User: The target is a DUF2577 domain-containing protein.

Target sequence: MAKNITEIIREICERSMPNIVTGVVSEVAPLRIMLVDDMNIQLSAQSLIVPSDRLPFKIGEQLYLLAVNRNKIYYILDRV

Starting antibody Fv, numbered sequentially along each chain: VH: QVQLVQSGAEVKKPGASVKVSCKASGYTFEEGLISWVRQAPGQGLEWMGWILPSVGKPNYAQKLQGRVTMTTDTSTSTAYMELRSLRSDDTAVYYCARLETVEGRSRELWGRGTLVTVSS VL: DIQMTQSPSSVSASVGDRVTITCRASQGIDTALAWYQQKPGKAPKLLIYAADRLQSGVPSRFSGSGSGTDFTLTISSLQPEDFATYYCQQRYDTPYTFGGGTKVEIK

Co-folded model of the target and the binder:
């Protein structure tokens, strides 16, 4: 069945909304973070907003990330 | 000092599977990541994939996707790499390597390697 | 896949010489480059990560430089124990490919 306009609008809004996801630190110098729910997605300095008061991180640490700008920019919120 | 202890050499026939183990003695196992790299005789290094024990999720080289499985057992501090449907060109030394953080810096240590020979 | 091209493939040098090995990536990899040393019959040993950071316990005669696509490993004063094959590896995007290696021979 073809999608109705309400389903289309919902999908557009959901893709645009901020979302909290979990990342895991894969490297510390330079900082690299992988998304726990999709380990093919690697985040580097260009995609990360890193709060200085949470440094330093360790490999294997899990982080709460706020994904914004249609999953193009990730704010590190805190350690899990 | 601390080291990675790999399982012993294996001889396999084409079509079989092999499972290599890598025990990370002397470490907090979940505070690092395990990479697998192989080296055919007289050849260079080939990255196979990695796994993060803290989340138990791997990332594989695309050319090996579907034939390789990497797992960890936190209770024994051991990582495993299984390669299925073996071919003669899978003959290589298989290394595990651990990347970890020490005092804000990266440190990487390697196992001694496991020779896997695939011959008919 | 990101291709890593090392040069030269081999070099002969005397103790005390300055040796430079280069590695070129087929696309920009920022500073996500590592250098390894491997002696015959042994596992590789990480020397440099993040293009220019020394691994703990590595002698200061080893240094790395570069960003983007062009990288160098320099041994400022070659020692007899530096006989080995050296590999670069990019860590920018999977698969984390290695260069073809450079064999350093001591005369």
């Amino acid at each position: 069945m073809a999608k109705n306009i309400t389903e289309i609008i919902r999908e557009i809004c959901e893709r645009s909304m901020p979302n909290i996801v979990t990342g895991v630190v894969s490297e510390v110098a330079p900082l690299r973070i992988m998304l726990v729910d999709d380990m093919n997605i690697q985040l580097s300095a260009q995609s990360l907003i890193v709060p200085s008061d949470r440094l330093p991180f360790k490999i294997g640490e899990q982080l709460y990330l706020l994904a914004v700008n249609r999953n193009k920019i990730y704010y590190i919120l805190d350690r899990v | 000092q601390v080291q990675l202890v790999q399982s012993g050499a294996e001889v396999k026939k084409p079509g079989a599977s092999v499972k290599v183990s890598c025990k990370a003695s002397g470490y907090t196992f979940e505070e690092g990541l395990i990479s697998w790299v192989r080296q055919a005789p007289g050849q260079g290094l080939e990255w196979m994939g990695w796994i993060l024990p803290s989340v138990g999720k791997p990332n594989y080289a695309q050319k090996l996707q579907g034939r390789v499985t990497m797992t960890t057992d936190t209770s024994t501090s051991t990582a495993y790499m299984e390669l299925r449907s073996l071919r003669s060109d899978d003959t290589a030394v298989y290394y595990c390597a651990r990347l970890e953080t020490v005092e804000g810096r990266s440190r990487e240590l390697w196992g001694r390697g496991t020779l896997v020979t695939v011959s008919s | 896949d990101i291709q890593m091209t090392q040069s030269p493939s081999s070099v002969s040098a005397s103790v005390g010489d300055r040796v430079t090995i280069t590695c070129r990536a087929s696309q920009g990899i920022d500073t996500a480059l590592a250098w390894y040393q491997q002696k015959p019959g042994k596992a590789p040993k990480l020397l440099i990560y993040a293009a220019d950071r020394l691994q703990s316990g590595v002698p200061s005669r080893f240094s790395g430089s570069g960003s983007g696509t062009d990288f160098t490993l320099t041994i400022s004063s070659l020692q007899p124990e530096d006989f080995a094959t050296y590999y670069c590896q990019q860590r920018y995007d999977t698969p984390y490919t290695f260069g073809g290696g450079t064999k350093v021979e001591i005369k």

Expert: All structures and outcomes here are computed predictions, not measurements.

User: What does heavy-chain P58→N do?

Expert: It is predicted to be tolerated, with no gain, and is not kept. In CDR-H2, proline only grazes target M39, and asparagine finds no lasting partner.

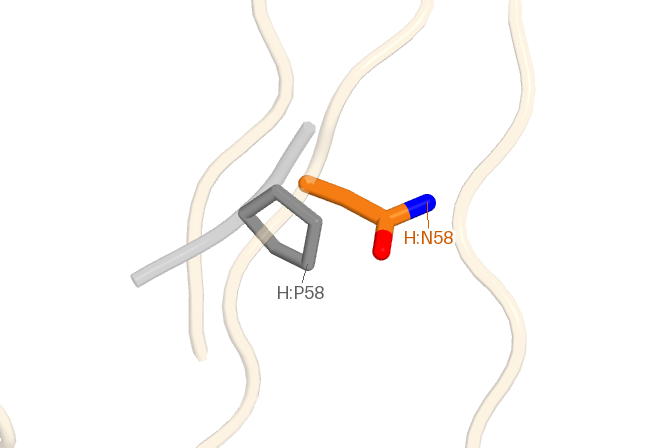
Heavy-chain P58→N, with the old side chain gray and the new orange; target residues, blue in close-ups, are too distant to appear here. Here and below, any dashes link polar atoms that lie close in one sampled model; a bond that most other predictions lack is treated as absent in the text.

User: And heavy-chain E100→G?

Expert: This is predicted to be severely damaging, so E100 stays. The glutamate hardly reaches target I59, yet the glycine design cannot be placed reliably on the target. Glycine may make CDR-H3 too flexible.

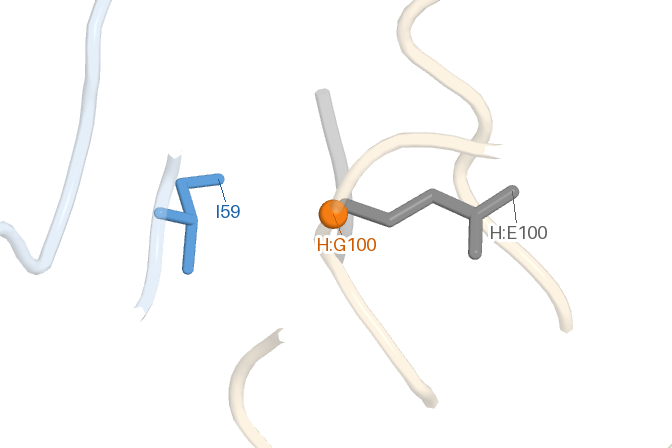
Heavy-chain E100→G near target I59, overlaid on the earlier design's pose.

User: What about light-chain Y92→N with Y96→R?

Expert: The modelled interaction gets stronger, making this the best design so far. In CDR-L3, N92 keeps the backbone hydrogen bond to target Q42 and adds one to target R32. R96 trades tyrosine's bond to Q42 for one to the target's S26 backbone, placing positive charge near its E27. Elsewhere, light-chain D30 pairs with R32, and heavy-chain G32 bonds to target I59, backbone to backbone. Neither substitution can be credited alone.

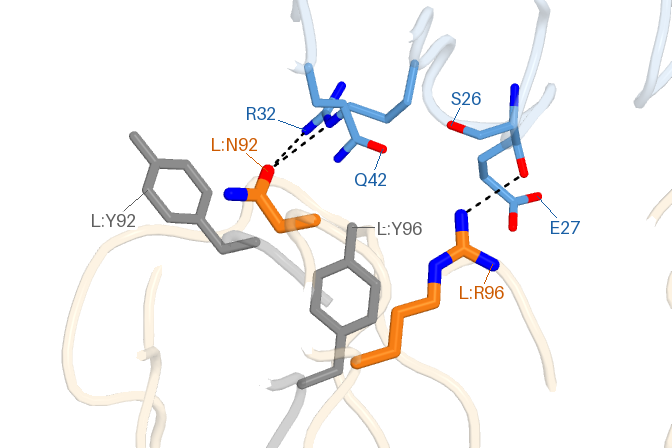
Light-chain Y92→N and Y96→R with target S26, E27, R32 and Q42.

User: How do heavy-chain G32→T and light-chain T31→A fare?

Expert: They are predicted to be tolerated, without benefit, and are dropped. T32 loses glycine's backbone bond to target I59, while A31, like threonine, just brushes target P30. A new salt bridge from heavy-chain E31 to target K58 may compensate.

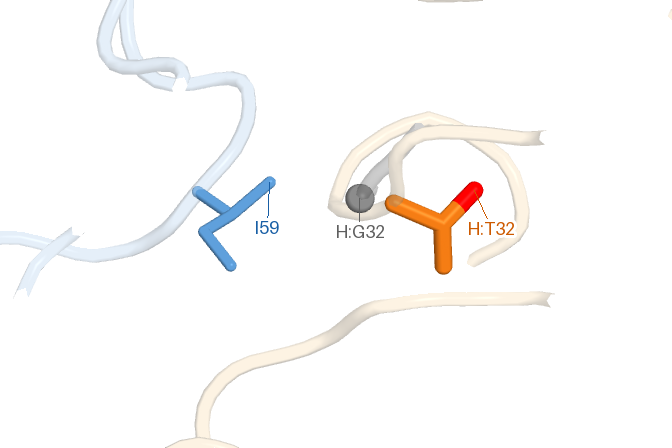
Heavy-chain G32→T beside target I59.

User: What happens with heavy-chain E100→W?

Expert: It is predicted to be advantageous and is carried forward. Tryptophan makes as little contact with target I59 as glutamate does, so direct contacts do not explain the gain. Neighbouring heavy-chain T101 regains packing against target V28, perhaps because the bulky ring helps shape the loop.

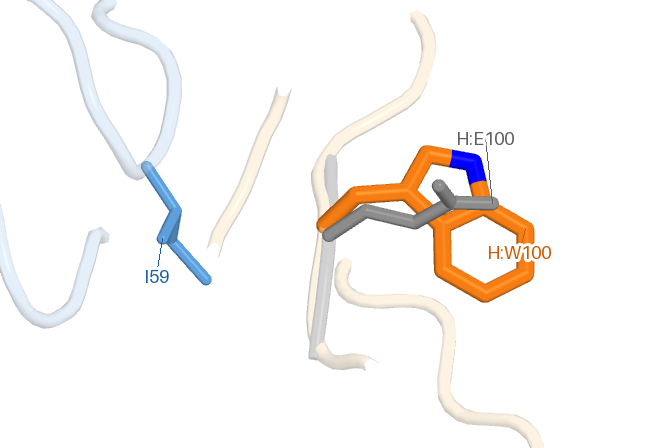
Heavy-chain E100→W near target I59.

User: And light-chain N92→D with R96→Y?

Expert: The modelled interaction gets weaker, so both are discarded. D92 turns the hydrogen bond with target R32 into a salt bridge. Y96 bonds to target Q42, but gives up arginine's bond to the target's S26 backbone and the salt bridge it now makes with E27. Those losses plausibly outweigh the gains.

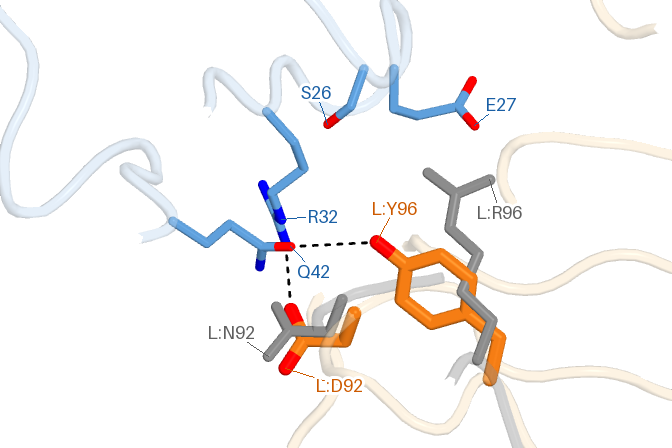
Light-chain N92→D and R96→Y with target S26, E27, R32 and Q42.

User: What about heavy-chain V55→I and T101→I?

Expert: Together they are predicted to be damaging, and neither is kept. I55 adds target M39 to valine's contacts with V24 and Q62. I101 packs against target V28, K58 and I59 but lacks threonine's bond to the I59 backbone, and heavy-chain S106 loses its bond to target E27. Extra bulk may displace CDR-H3, though either substitution could be responsible.

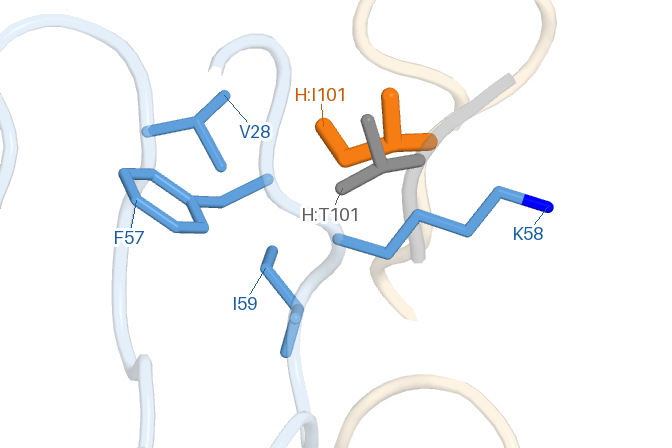
Heavy-chain T101→I among target V28, F57, K58 and I59.

User: What does light-chain R91→Y do?

Expert: It weakens the modelled interaction, so R91 stays. Tyrosine rests against target E27 and P30 and bonds to the A29 backbone, but arginine's salt bridge with E27 is gone. That carboxylate seems to favor a charged partner over added packing.

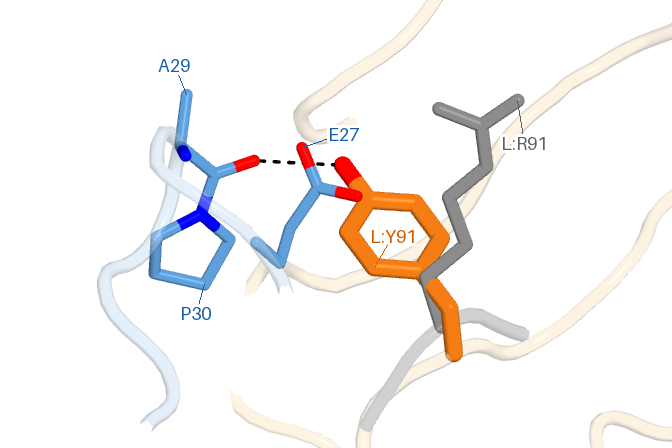
Light-chain R91→Y with target E27, A29 and P30.

User: How about heavy-chain S54→H with light-chain R53→Y?

Expert: The pair is predicted to be damaging and is set aside. H54 keeps the bond to the target's G60 backbone but swaps a hydrogen bond to Q62 for packing. Y53 lies against target A29, which arginine scarcely reaches. Backbone bonds from heavy-chain G32 to target I59 and light-chain N92 to target Q42 also vanish, suggesting that the larger rings shift the fit.

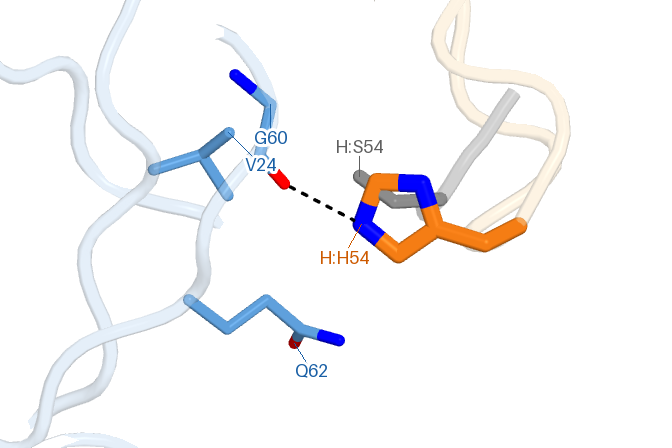
Heavy-chain S54→H with target V24, G60 and Q62.

User: And light-chain D93→I?

Expert: The modelled interaction strengthens, giving a new best design so far. Both side chains only skim target Q42, but light-chain T94 now bonds to Q42 through backbone and side chain, replacing N92's backbone bond. Removing the aspartate may let CDR-L3 settle differently.

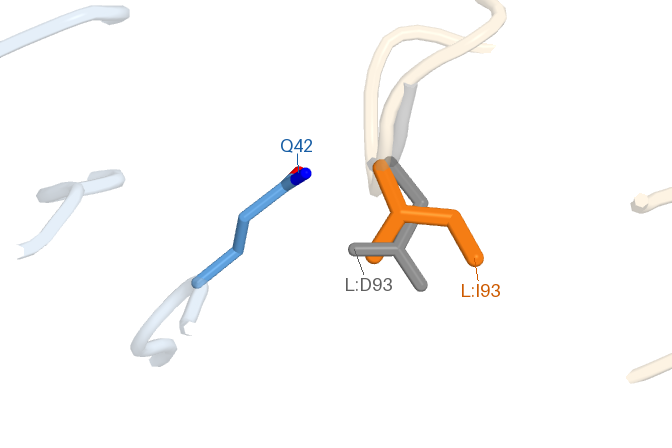
Light-chain D93→I beside target Q42.

User: What if light-chain I93→M follows?

Expert: That is predicted to be tolerated but no better, so I93 remains. Methionine also makes little contact with target Q42, while light-chain N92 gains a backbone bond to target R32. Either hydrophobic side chain appears to serve.

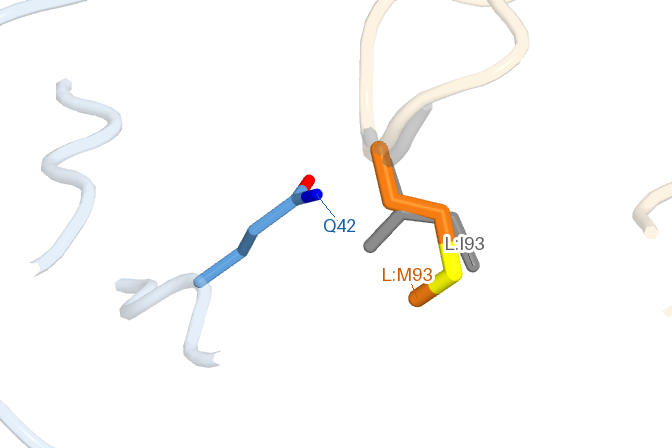
Light-chain I93→M beside target Q42.

User: How does light-chain R91→Y fare with I93 in place?

Expert: Again it is predicted to be damaging and is rejected. Tyrosine makes the same contacts with target E27, A29 and P30, and again they apparently cannot replace the E27 salt bridge.

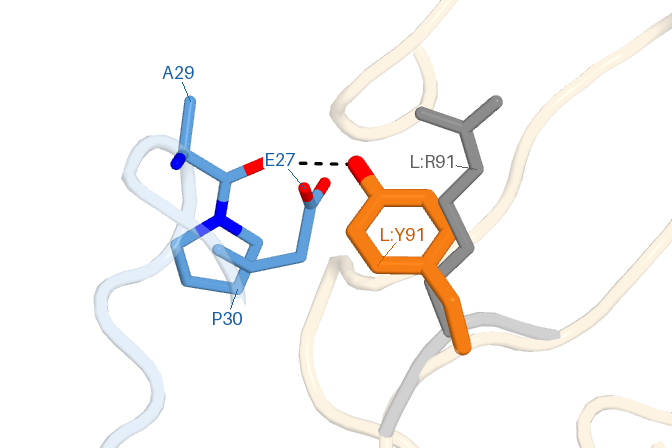
Light-chain R91→Y with target E27, A29 and P30.

User: What about light-chain N92→P?

Expert: The modelled interaction gets much weaker, so N92 stays. The hydrogen bond to target R32 disappears, leaving only glancing contact with R32 and Q42. Proline has no polar side chain and restricts the backbone, so it may also distort CDR-L3.

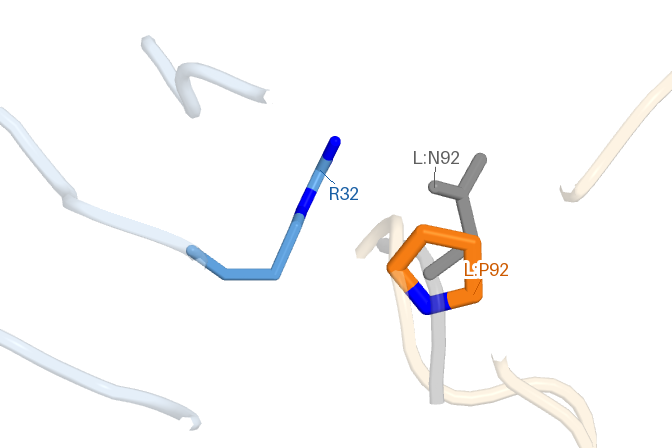
Light-chain N92→P beside target R32.

User: And heavy-chain K57→Y with light-chain R91→K?

Expert: This design is predicted to be damaging and is not kept. Y57 packs against target M39, abandoning lysine's packing and backbone bond with target V36. K91 retains positive charge but loses the salt bridge to target E27, possibly because it lacks arginine's reach and forked tip. Either loss could matter.

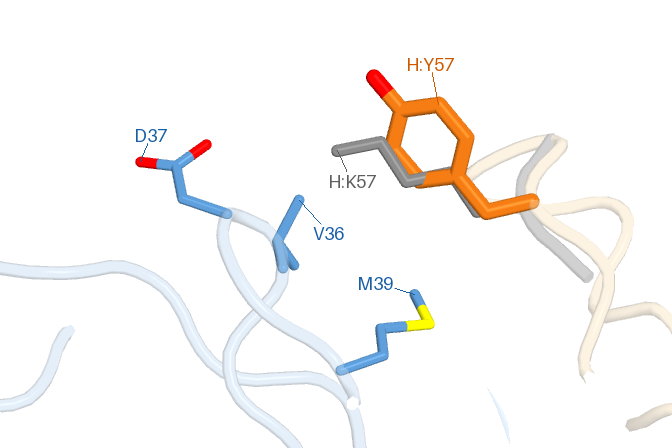
Heavy-chain K57→Y with target V36, D37 and M39.

User: What do heavy-chain L52→F and T101→A do?

Expert: They are predicted to be advantageous, and both are carried forward. Leucine packs only against target V24, whereas F52 also covers S26, M34, M39 and G60, a largely nonpolar patch suited to a ring. A101 packs against target V28 and I59 without threonine's hydrogen bond, so that bond seems dispensable. Heavy-chain K57 also gains a salt bridge with target D37. The ring is a plausible contributor, but its effect is not isolated.

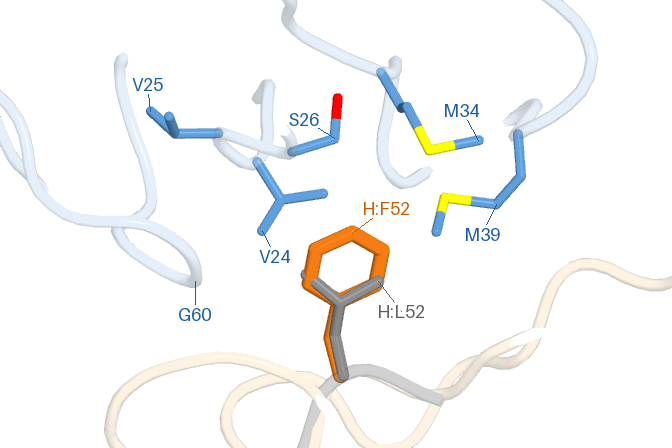
Heavy-chain L52→F with target V24, V25, S26, M34, M39 and G60.

User: What about light-chain N92→D alone?

Expert: It is predicted to be tolerated, with no improvement, so N92 stays. A salt bridge to target R32 replaces asparagine's hydrogen bonds in a roughly even exchange. This suggests that R96→Y caused the earlier paired loss, although the background differs.

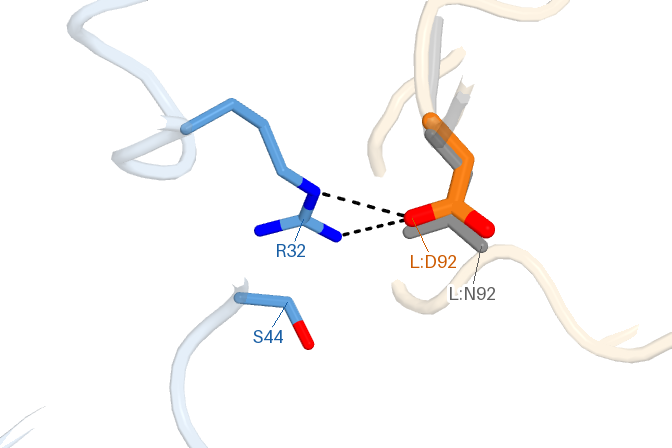
Light-chain N92→D with target R32 and S44.

User: Which design is best overall?

Expert: The one carrying heavy-chain L52→F, E100→W and T101→A, and light-chain Y92→N, D93→I and Y96→R. Its modelled interaction is much stronger than the starting design's, and its interface is predicted with confidence.

Final sequence: VH: QVQLVQSGAEVKKPGASVKVSCKASGYTFEEGLISWVRQAPGQGLEWMGWIFPSVGKPNYAQKLQGRVTMTTDTSTSTAYMELRSLRSDDTAVYYCARLWAVEGRSRELWGRGTLVTVSS VL: DIQMTQSPSSVSASVGDRVTITCRASQGIDTALAWYQQKPGKAPKLLIYAADRLQSGVPSRFSGSGSGTDFTLTISSLQPEDFATYYCQQRNITPRTFGGGTKVEIK

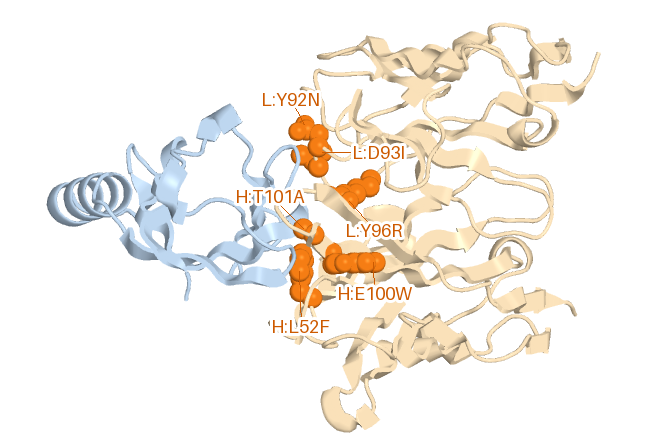
The final complex, with the target pale blue, the binder pale orange and the substituted side chains as orange spheres.

User: What does this target want from a binder?

Expert: The predictions favor arginines at light-chain 91 and 96 facing target E27, and asparagine or aspartate at light-chain 92 facing target R32, which light-chain D30 also engages. Light-chain T94 supplies hydrogen bonds to target Q42, with a hydrophobic neighbour at 93.

On the heavy chain, they favor phenylalanine at 52 over the target's V24, M34 and M39 patch, together with a small alanine at 101 against its V28 and I59. Tryptophan is preferred at 100 despite little direct contact. Heavy-chain G32 and S54 bond to the target backbone at I59 and G60, and heavy-chain K57 reaches target V36 and D37.

Above all, the predictions argue against glycine at heavy-chain 100 and proline at light-chain 92. They also disfavor tyrosine at light-chain 91, and more generally, trading away the salt bridges to target E27 for extra packing.